# Recognition of acylphosphatase by an antibody Fv

The target is an acylphosphatase from the Terrabacteria group.

Target sequence: MDDSQESNQQIEATVYGLVQGVGFRATTLDQARALGITGWVRNLPDSTVRVLAQGSAKDLESLIAFLHQGPVGARVDRVAVEWTSIDQKYDTFTIGYRP

Starting Fv: VH: QVQLQESGPGLVKPSETLSLTCTVSGGSISRGSYFWGWIRQPPGKGLEWIGSILYAGTTFYNPSLKSRVTISVDTSKNQFSLKMNSMTAADTAVYYCARLPGYIIVRPNKRDSDDLGYWGQGTLVTVSS VL: QSALTQPPSVSGAPGQRVAISCTGSSANNLAGRIVHWYQQLPRTAPKLLIYGNDIRQSGVPDRFSGSQSGTSASLVITGLQPEDEADYFCQSLEGSSLVFVFGTGTKVTVL

Co-folded model of the target and the binder:
Amino acid sequence: MDDSQESNQQIEATVYGLVQGVGFRATTLDQARALGITGWVRNLPDSTVRVLAQGSAKDLESLIAFLHQGPVGARVDRVAVEWTSIDQKYDTFTIGYRP
Amino acid sequence: QVQLQESGPGLVKPSETLSLTCTVSGGSISRGSYFWGWIRQPPGKGLEWIGSILYAGTTFYNPSLKSRVTISVDTSKNQFSLKMNSMTAADTAVYYCARLPGYIIVRPNKRDSDDLGYWGQGTLVTVSS
Amino acid sequence: QSALTQPPSVSGAPGQRVAISCTGSSANNLAGRIVHWYQQLPRTAPKLLIYGNDIRQSGVPDRFSGSQSGTSASLVITGLQPEDEADYFCQSLEGSSLVFVFGTGTKVTVL
Repeated sequence: MDDSQESNQQIEATVYGLVQGVGFRATTLDQARALGITGWVRNLPDSTVRVLAQGSAKDLESLIAFLHQGPVGARVDRVAVEWTSIDQKYDTFTIGYRP
Repeated sequence: QVQLQESGPGLVKPSETLSLTCTVSGGSISRGSYFWGWIRQPPGKGLEWIGSILYAGTTFYNPSLKSRVTISVDTSKNQFSLKMNSMTAADTAVYYCARLPGYIIVRPNKRDSDDLGYWGQGTLVTVSS
Repeated sequence: QSALTQPPSVSGAPGQRVAISCTGSSANNLAGRIVHWYQQLPRTAPKLLIYGNDIRQSGVPDRFSGSQSGTSASLVITGLQPEDEADYFCQSLEGSSLVFVFGTGTKVTVL
């Protein structure tokens, strides 16, 4: 099975740094849609950005690279990434509103 | 348990291309956030990261070397490779391959898959006419 | 852009404590960054010692500890032993890119 074409992979990522209030969620949304990635991105109360993303391994690696770069104005200090099991499939990529 | 071994020529002429291969054994190049990297160390000097590659082929390069470096991965052979063009005497160094720590949160129950920082033994590459 | 700065050497007698600092430039300091530490015994490959600032790699004795505070990171060796004589390198990422940057290296001498 070709890993680059297997579209049922999932990551959960947390982005640390000066990453809120700099357009991070909006640019993550744009990147995810361009890659055909589904899931969501949210700001967390601890000033981090959290991402759940589903797609091919290759597309998820592209998203991981973007998360390390971030938008202009961000300072990304660390990205914590875990490859996780899919419990719920997402049809789109959305920005989460705060709980 | 995971072992990395560099292979390739130990002598390269000026202006020619270095080609090295890292073979991974005791484990596999698989899905994950491990960075499969190339690092060099000139004799008696410090470590310089050359570049890294992820499982599905995404590459990252040292900006000062990027114009002449290509890293590739072949998961079917459990190998990843370095090509460096336009070699000069300043490129003489021990070249290492390694599985470098990424930004992965270590899961409590994945002890063997969570071990990081495996390095090959290194191979000296001399650039000489 | 530039290598992380470490003292060129530190020394201590057996049983003593030594500390190795790791600092970035004023423009590219380590605030909020993750730092890893490597040990390189003479004529051998580097070995990952500490990752994620303070997490010891499997098999590393607890006399090795790492920390990150403000704009710098530190590796501390307590109960110094003759086999600890080696070069030690810190490593982090530069800026918001995936550019790996190593420190200049510190030789630890056991007296």

All structures and binding effects described here come from computation, not measurement.

## The light chain and CDR-H2

Step 1 replaces R with D at position L:33, which the structural model predicts will decrease binding. (H: and L: mark the binder's heavy and light chains, target residues have no prefix, and each chain is numbered sequentially.) In CDR-L1, L:R33 forms a salt bridge with D77 and a hydrogen bond to the V76 backbone. The variant cannot be placed reliably, but an aspartate would plausibly repel D77. The starting design remains the parent, meaning the best design so far.

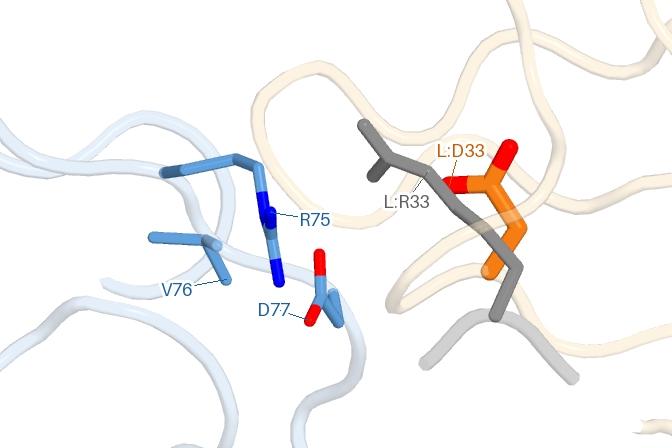
R to D at L:33, laid onto the parent's pose near R75, V76 and D77, with the old side chain gray, the new one orange and target residues blue. Here and below, any dashes link polar atoms that lie close in one sampled model; some don't hold up in repeat predictions, and the text doesn't count them.

In step 2, the sequence containing Y to F at position H:55 and S to Q at position L:96 is predicted to bind far more tightly. Without its hydroxyl, the H:55 ring leaves D3 to lie against A57 and W83, while its backbone keeps a hydrogen bond to E61. In CDR-L3, serine only rests against Q69, whereas the longer glutamine also bonds to that residue's backbone and reaches R75 and V76. Either replacement could account for the gain, and both are carried forward.

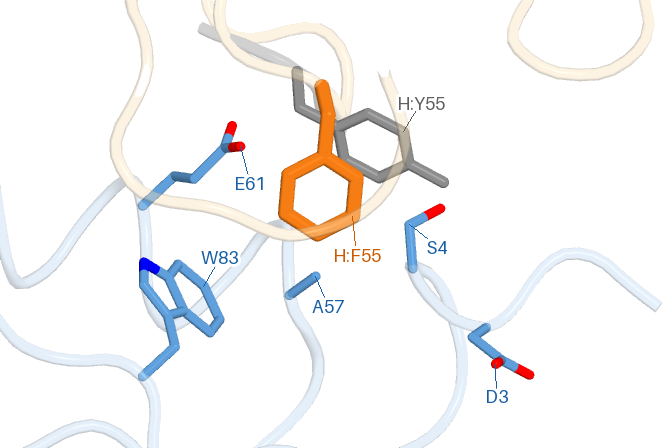
Y to F at H:55, with D3, A57, E61 and W83.

Step 3 changes A to S at position H:56 and V to A at position L:99. What follows is a large impairment of predicted binding. H:A56 nestles against A57, K58 and E61 on a target helix, while L:V99 has no lasting contact. A hydroxyl may suit that snug site poorly, but the variant's pose is uncertain and the two effects cannot be separated.

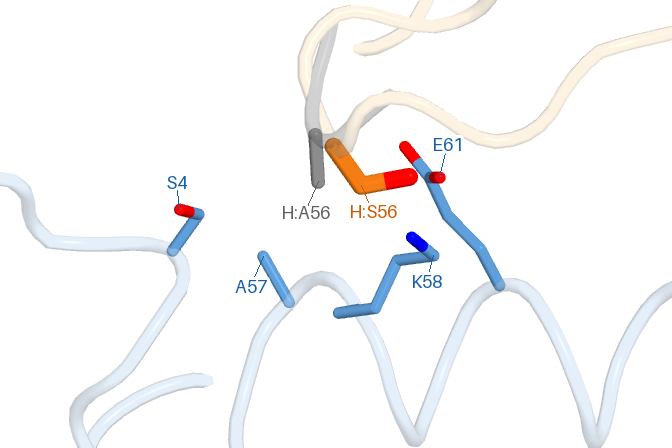
A to S at H:56, laid onto the parent's pose beside A57, K58 and E61.

With the parent as the baseline, step 4, A to G at position H:56 alone, sharply lowers computed affinity. No dependable pose emerges. Glycine removes the methyl group from the site beside A57, K58 and E61 and makes the backbone more flexible, so alanine probably supplies close packing, a steady loop shape, or both.

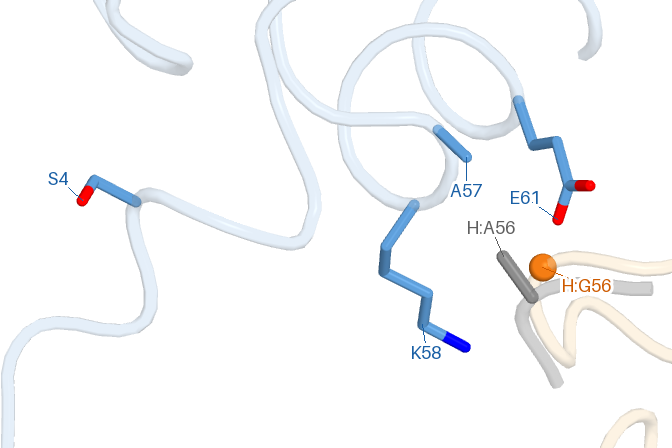
A to G at H:56, with S4, A57, K58 and E61.

Step 5 combines S to M at position H:33, L to H at position H:54 and R to H at position L:33. According to the prediction, this variant binds far worse than the parent. There, H:S33 grazes V81 and W83, H:L54 lies against E61, and L:R33 bonds to the backbone of V76 and D77. Methionine may crowd its site and histidine may lack arginine's reach, though no trustworthy structure shows either.

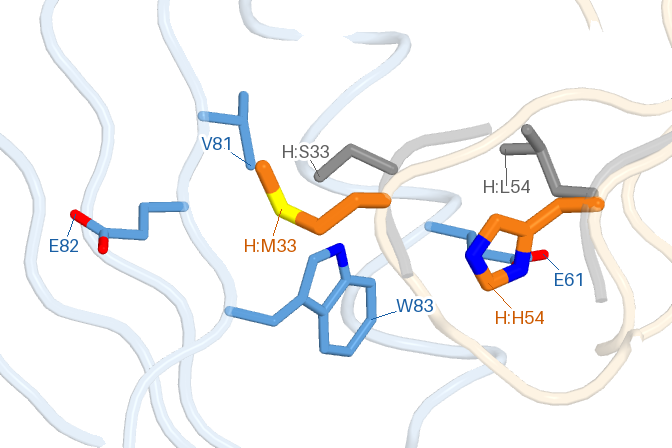
S to M at H:33 and L to H at H:54, overlaid on the parent's pose near E61, V81 and W83.

In step 6, the form with L to Y at position H:54, F to E at position H:55 and T to I at position H:58 is expected to grip the target far less tightly. All three parent residues meet E61, and the variant has no settled placement. Isoleucine lacks the hydroxyl that H:T58 offers E61, and glutamate would bring a like charge nearby while giving up the ring against W83. Either could contribute, as could the bulkier tyrosine.

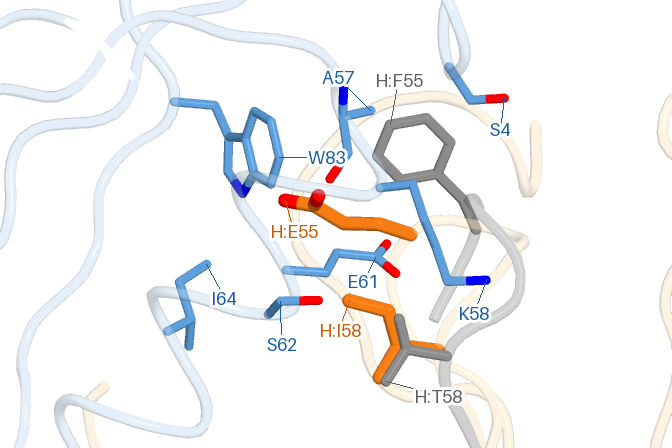
F to E at H:55 and T to I at H:58, overlaid on the parent's pose near A57, E61 and W83.

## The loops spanning helix and strand

Step 7 brings Y to F at position H:103, I to T at position L:34 and Q to S at position L:96. According to the structural model, binding decreases greatly. In CDR-H3, phenylalanine retains tyrosine's contacts with I64, H68 and V81. The visible losses are in the light chain: L:T34 gives up R78 and only brushes D77, while L:S96 loses the Q69 backbone bond and the packing against R75 and V76. These losses are the likelier cause, although none is isolated.

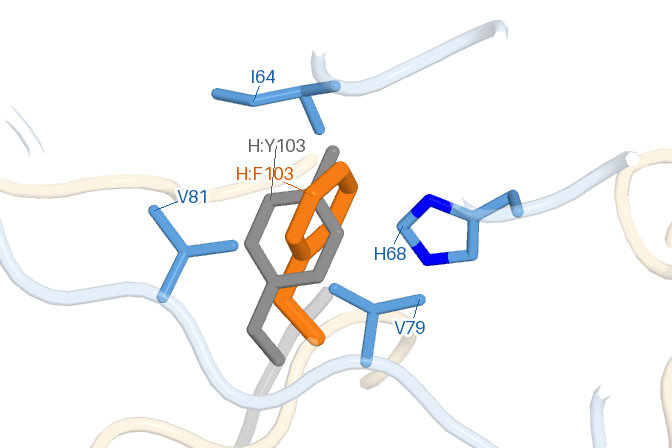
Y to F at H:103, with I64, H68, V79 and V81.

The step 8 sequence, containing F to H at position H:55, A to V at position H:56 and R to Q at position L:33, is predicted to bind far more loosely. Its pose is unresolved, leaving only the parent's contacts as a guide. Branched valine may not fit against A57, K58 and E61, histidine is a more polar partner for W83, and glutamine may fall short of the V76 and D77 backbone.

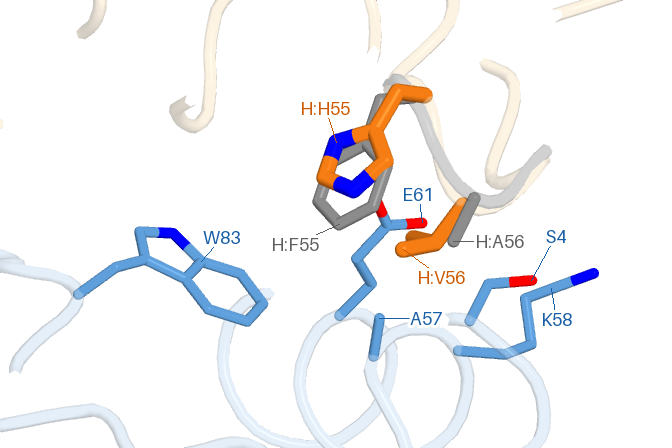
A to V at H:56 and F to H at H:55, set on the parent's pose beside A57, K58, E61 and W83.

Step 9 changes L to W at position H:54, I to F at position H:104 and I to T at position L:34. The computed result is severe impairment. In the parent, these positions respectively contact E61, skim V81 and lean on R78. The variant lacks a reliable pose, but larger rings may be hard to accommodate, and threonine offers less nonpolar surface to R78.

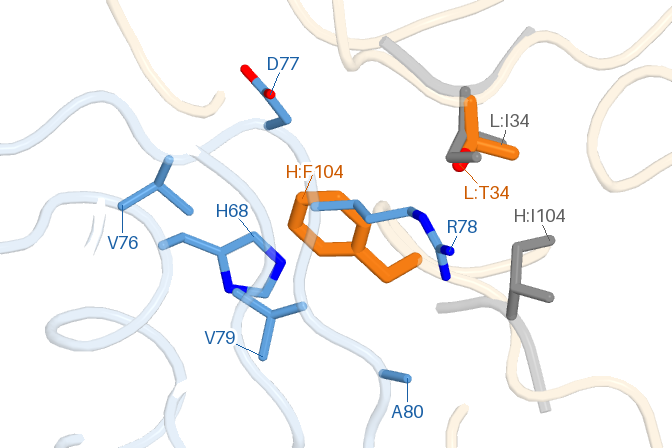
I to F at H:104 and I to T at L:34, set on the parent's pose near D77, R78, V79 and A80.

Step 10 introduces I to L at position L:34, G to A at position L:95 and L to I at position L:98, raising predicted affinity above the parent's. L:L34 still lies against R78, L:A95 has no persistent contact, and L:I98 keeps H68 but releases A65. L:R33 also loses its bond to the V76 backbone. The contacts do not explain the gain, but all three replacements enter the parent.

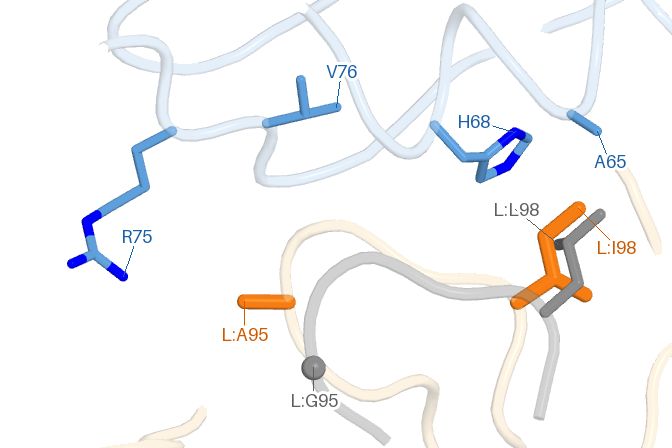
L to I at L:98 and G to A at L:95, with A65, H68, R75 and V76.

In step 11, the variant with S to G at position H:33 is predicted to bind better than the parent. Serine in this CDR-H1 position grazes V81 and W83, and glycine only W83. Farther off, L:A95 now meets V76 and L:I98 regains A65, while L:R33 loses a salt bridge with D77. Removing the side chain may let the Fv settle differently. Glycine is kept.

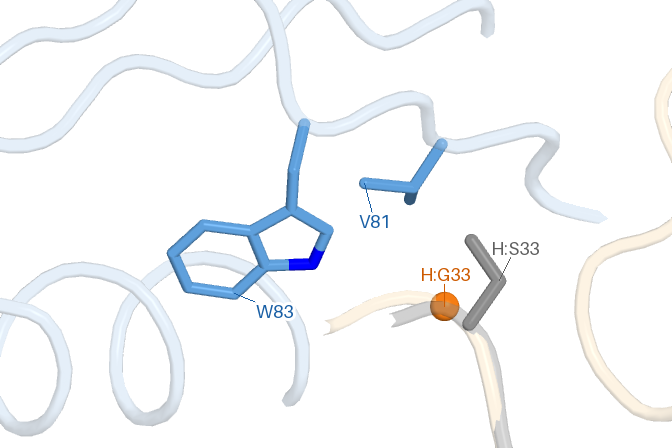
S to G at H:33, with V81 and W83.

## Around H68 and E61

The step 12 form, with L to I at position L:93, grips the target less tightly in the model. Leucine's faint contact with H68 disappears, although H:T58 gains a hydrogen bond to K58. These changes hardly explain the decline; leucine's shape may help support CDR-L3.

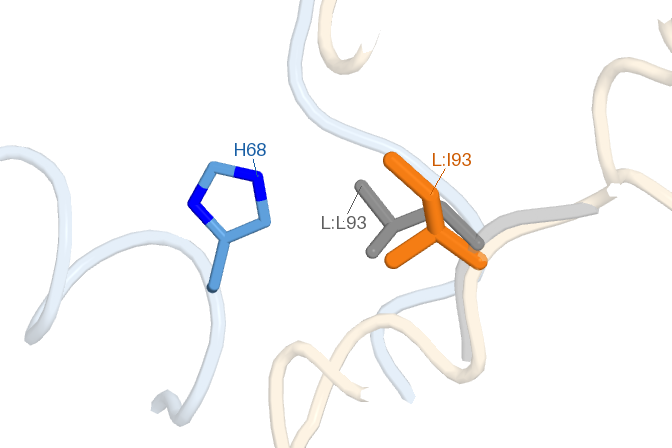
L to I at L:93, with target H68.

Step 13 makes G to E at position H:32, A to Y at position H:56 and Y to E at position H:103. Together they greatly decrease modelled binding, and no clear pose remains. H:G32 lies just within reach of W83, so a side chain there may intrude. Tyrosine probably overfills the H:56 site against the helix, and glutamate is a poor substitute for a ring resting on nonpolar I64 and V81.

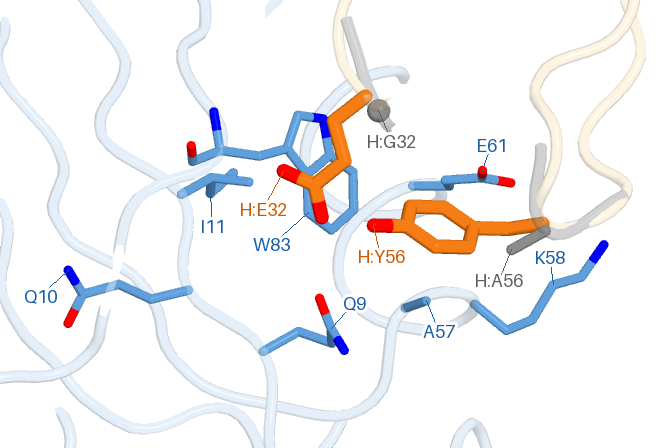
A to Y at H:56 and G to E at H:32, laid onto the parent's pose near Q9, A57, K58, E61 and W83.

In step 14, the sequence containing G to R at position H:57, A to D at position L:31 and A to G at position L:95 is expected to bind much more loosely. In the parent, the H:G57 backbone bonds to E61, L:A31 brushes D77, and L:A95 sits against V76. Crowding in CDR-H2, repulsion from D77 and the missing methyl group are all possible causes, since the variant's placement is uncertain.

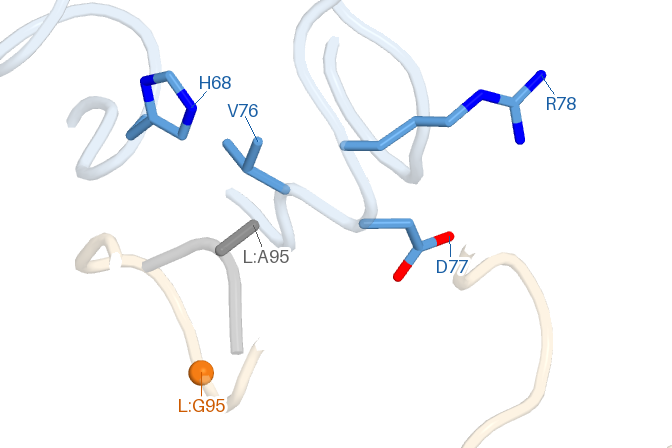
A to G at L:95, laid onto the parent's pose near H68, V76, D77 and R78.

Step 15 changes L to N at position L:93, and predicted binding is impaired. A marginal contact shifts from H68 to D77. L:Q96 gains a backbone-to-backbone bond with V76, but L:A95 parts from V76 and L:I98 from A65. As both isoleucine and asparagine fare worse, leucine may help position its neighbours.

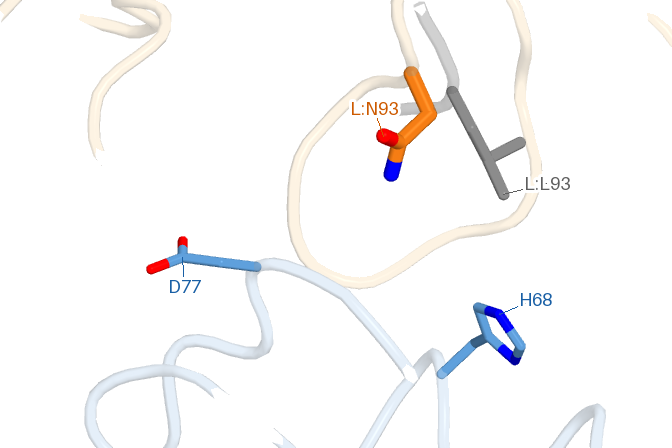
L to N at L:93, with H68 and D77.

Relative to the parent, step 16, L to A at position H:54, lowers computed affinity. Alanine still touches E61, yet the backbone bond from H:G57 to E61 and the contact of H:F60 with A65 both vanish. Leucine's bulk appears to help hold the surrounding loop against the helix.

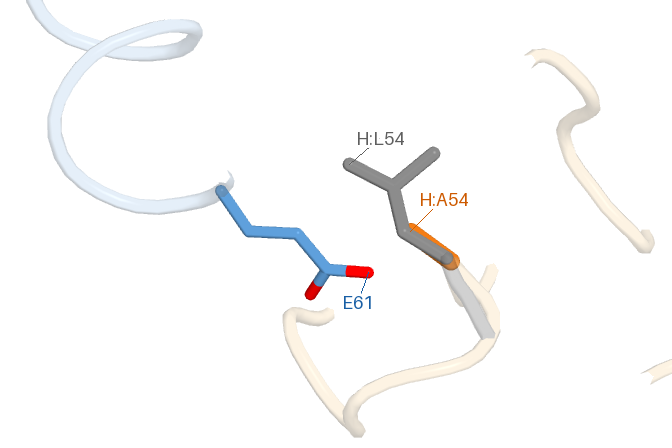
L to A at H:54, with target E61.

Step 17 combines Y to W at position H:103, L to F at position H:116 and S to T at position L:97. According to the prediction, this variant binds better than the parent. Tryptophan preserves the packing against I64 and V81 and adds a hydrogen bond to H68, a pairing of roles that suits its indole ring. The other two positions have no stable target contact before or after, though they may act indirectly.

Elsewhere, H:I105 meets A80, H:R107 forms a salt bridge with E82, and the L:A95 backbone bonds to H68. In exchange, H:F60 leaves A65, and hydrogen bonds from L:G32 to R78 and from L:Q96 to A74 are lost. The three replacements are kept together.

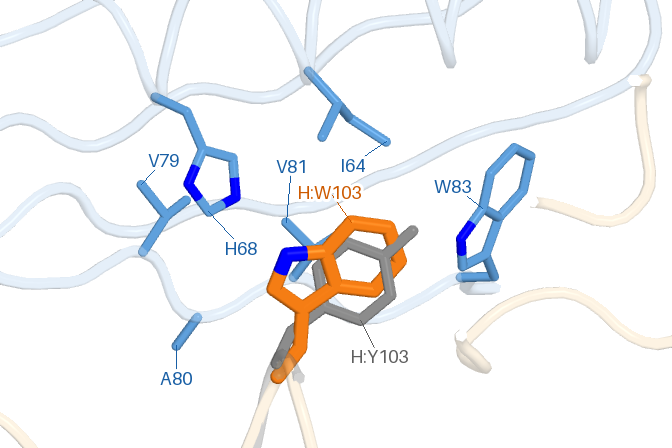
Y to W at H:103, with I64, H68, A80 and V81.

In step 18, the form with G to W at position H:33, T to R at position H:58 and L to E at position L:34 is predicted to grip far less tightly. It cannot be positioned with confidence. The new charges look complementary to E61 and R78, but they displace threonine's close hydrogen bonding to E61 and leucine's packing against R78. Tryptophan may also be too large where glycine skims W83.

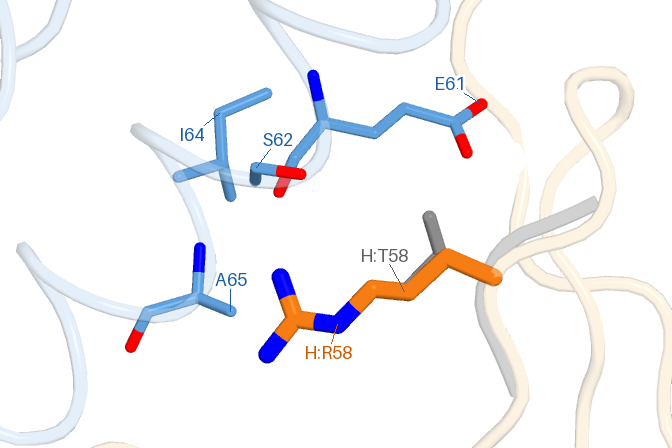
T to R at H:58, overlaid on the parent's pose near E61, S62, I64 and A65.

## The assembled interface

The best design is that of step 17, which also carries the replacements from steps 2, 10 and 11. It is predicted to bind far better than the start, with a confidently modelled interface.

Final Fv: VH: QVQLQESGPGLVKPSETLSLTCTVSGGSISRGGYFWGWIRQPPGKGLEWIGSILFAGTTFYNPSLKSRVTISVDTSKNQFSLKMNSMTAADTAVYYCARLPGWIIVRPNKRDSDDFGYWGQGTLVTVSS VL: QSALTQPPSVSGAPGQRVAISCTGSSANNLAGRLVHWYQQLPRTAPKLLIYGNDIRQSGVPDRFSGSQSGTSASLVITGLQPEDEADYFCQSLEAQTIVFVFGTGTKVTVL

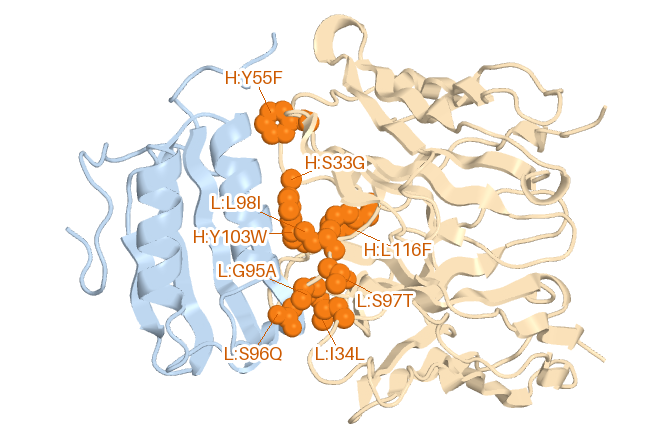
The whole final complex, with the target pale blue, the binder pale orange and side chains that differ from the start as orange spheres.

The predictions favor a binder that clasps the helix around E61 and H68 together with the strand from R75 to W83. At E61, they favor leucine at H:54, a nonpolar ring at H:55 reaching A57 and W83, alanine at H:56 and a hydrogen-bonding threonine at H:58. Between helix and strand, the best design uses tryptophan at H:103 to cover I64 and V81 and bond to H68, supported by nonpolar H:I105 at A80 and positive H:R107 at E82.

In the light chain, the favored combination places leucine at L:34 against R78, alanine at L:95 along V76 to R78, isoleucine at L:98 against H68, and glutamine at L:96 within reach of the Q69 and V76 backbones. Single replacements also support glycine at H:33 and leucine at L:93, despite their scant direct contact.

The predictions disfavor aspartate at L:33 near D77 and trimming the side chains at H:54 or H:56. Less certainly, because these replacements come in groups, they argue against adding bulk or charge to CDR-H2, putting a polar residue at L:34, or shortening L:Q96.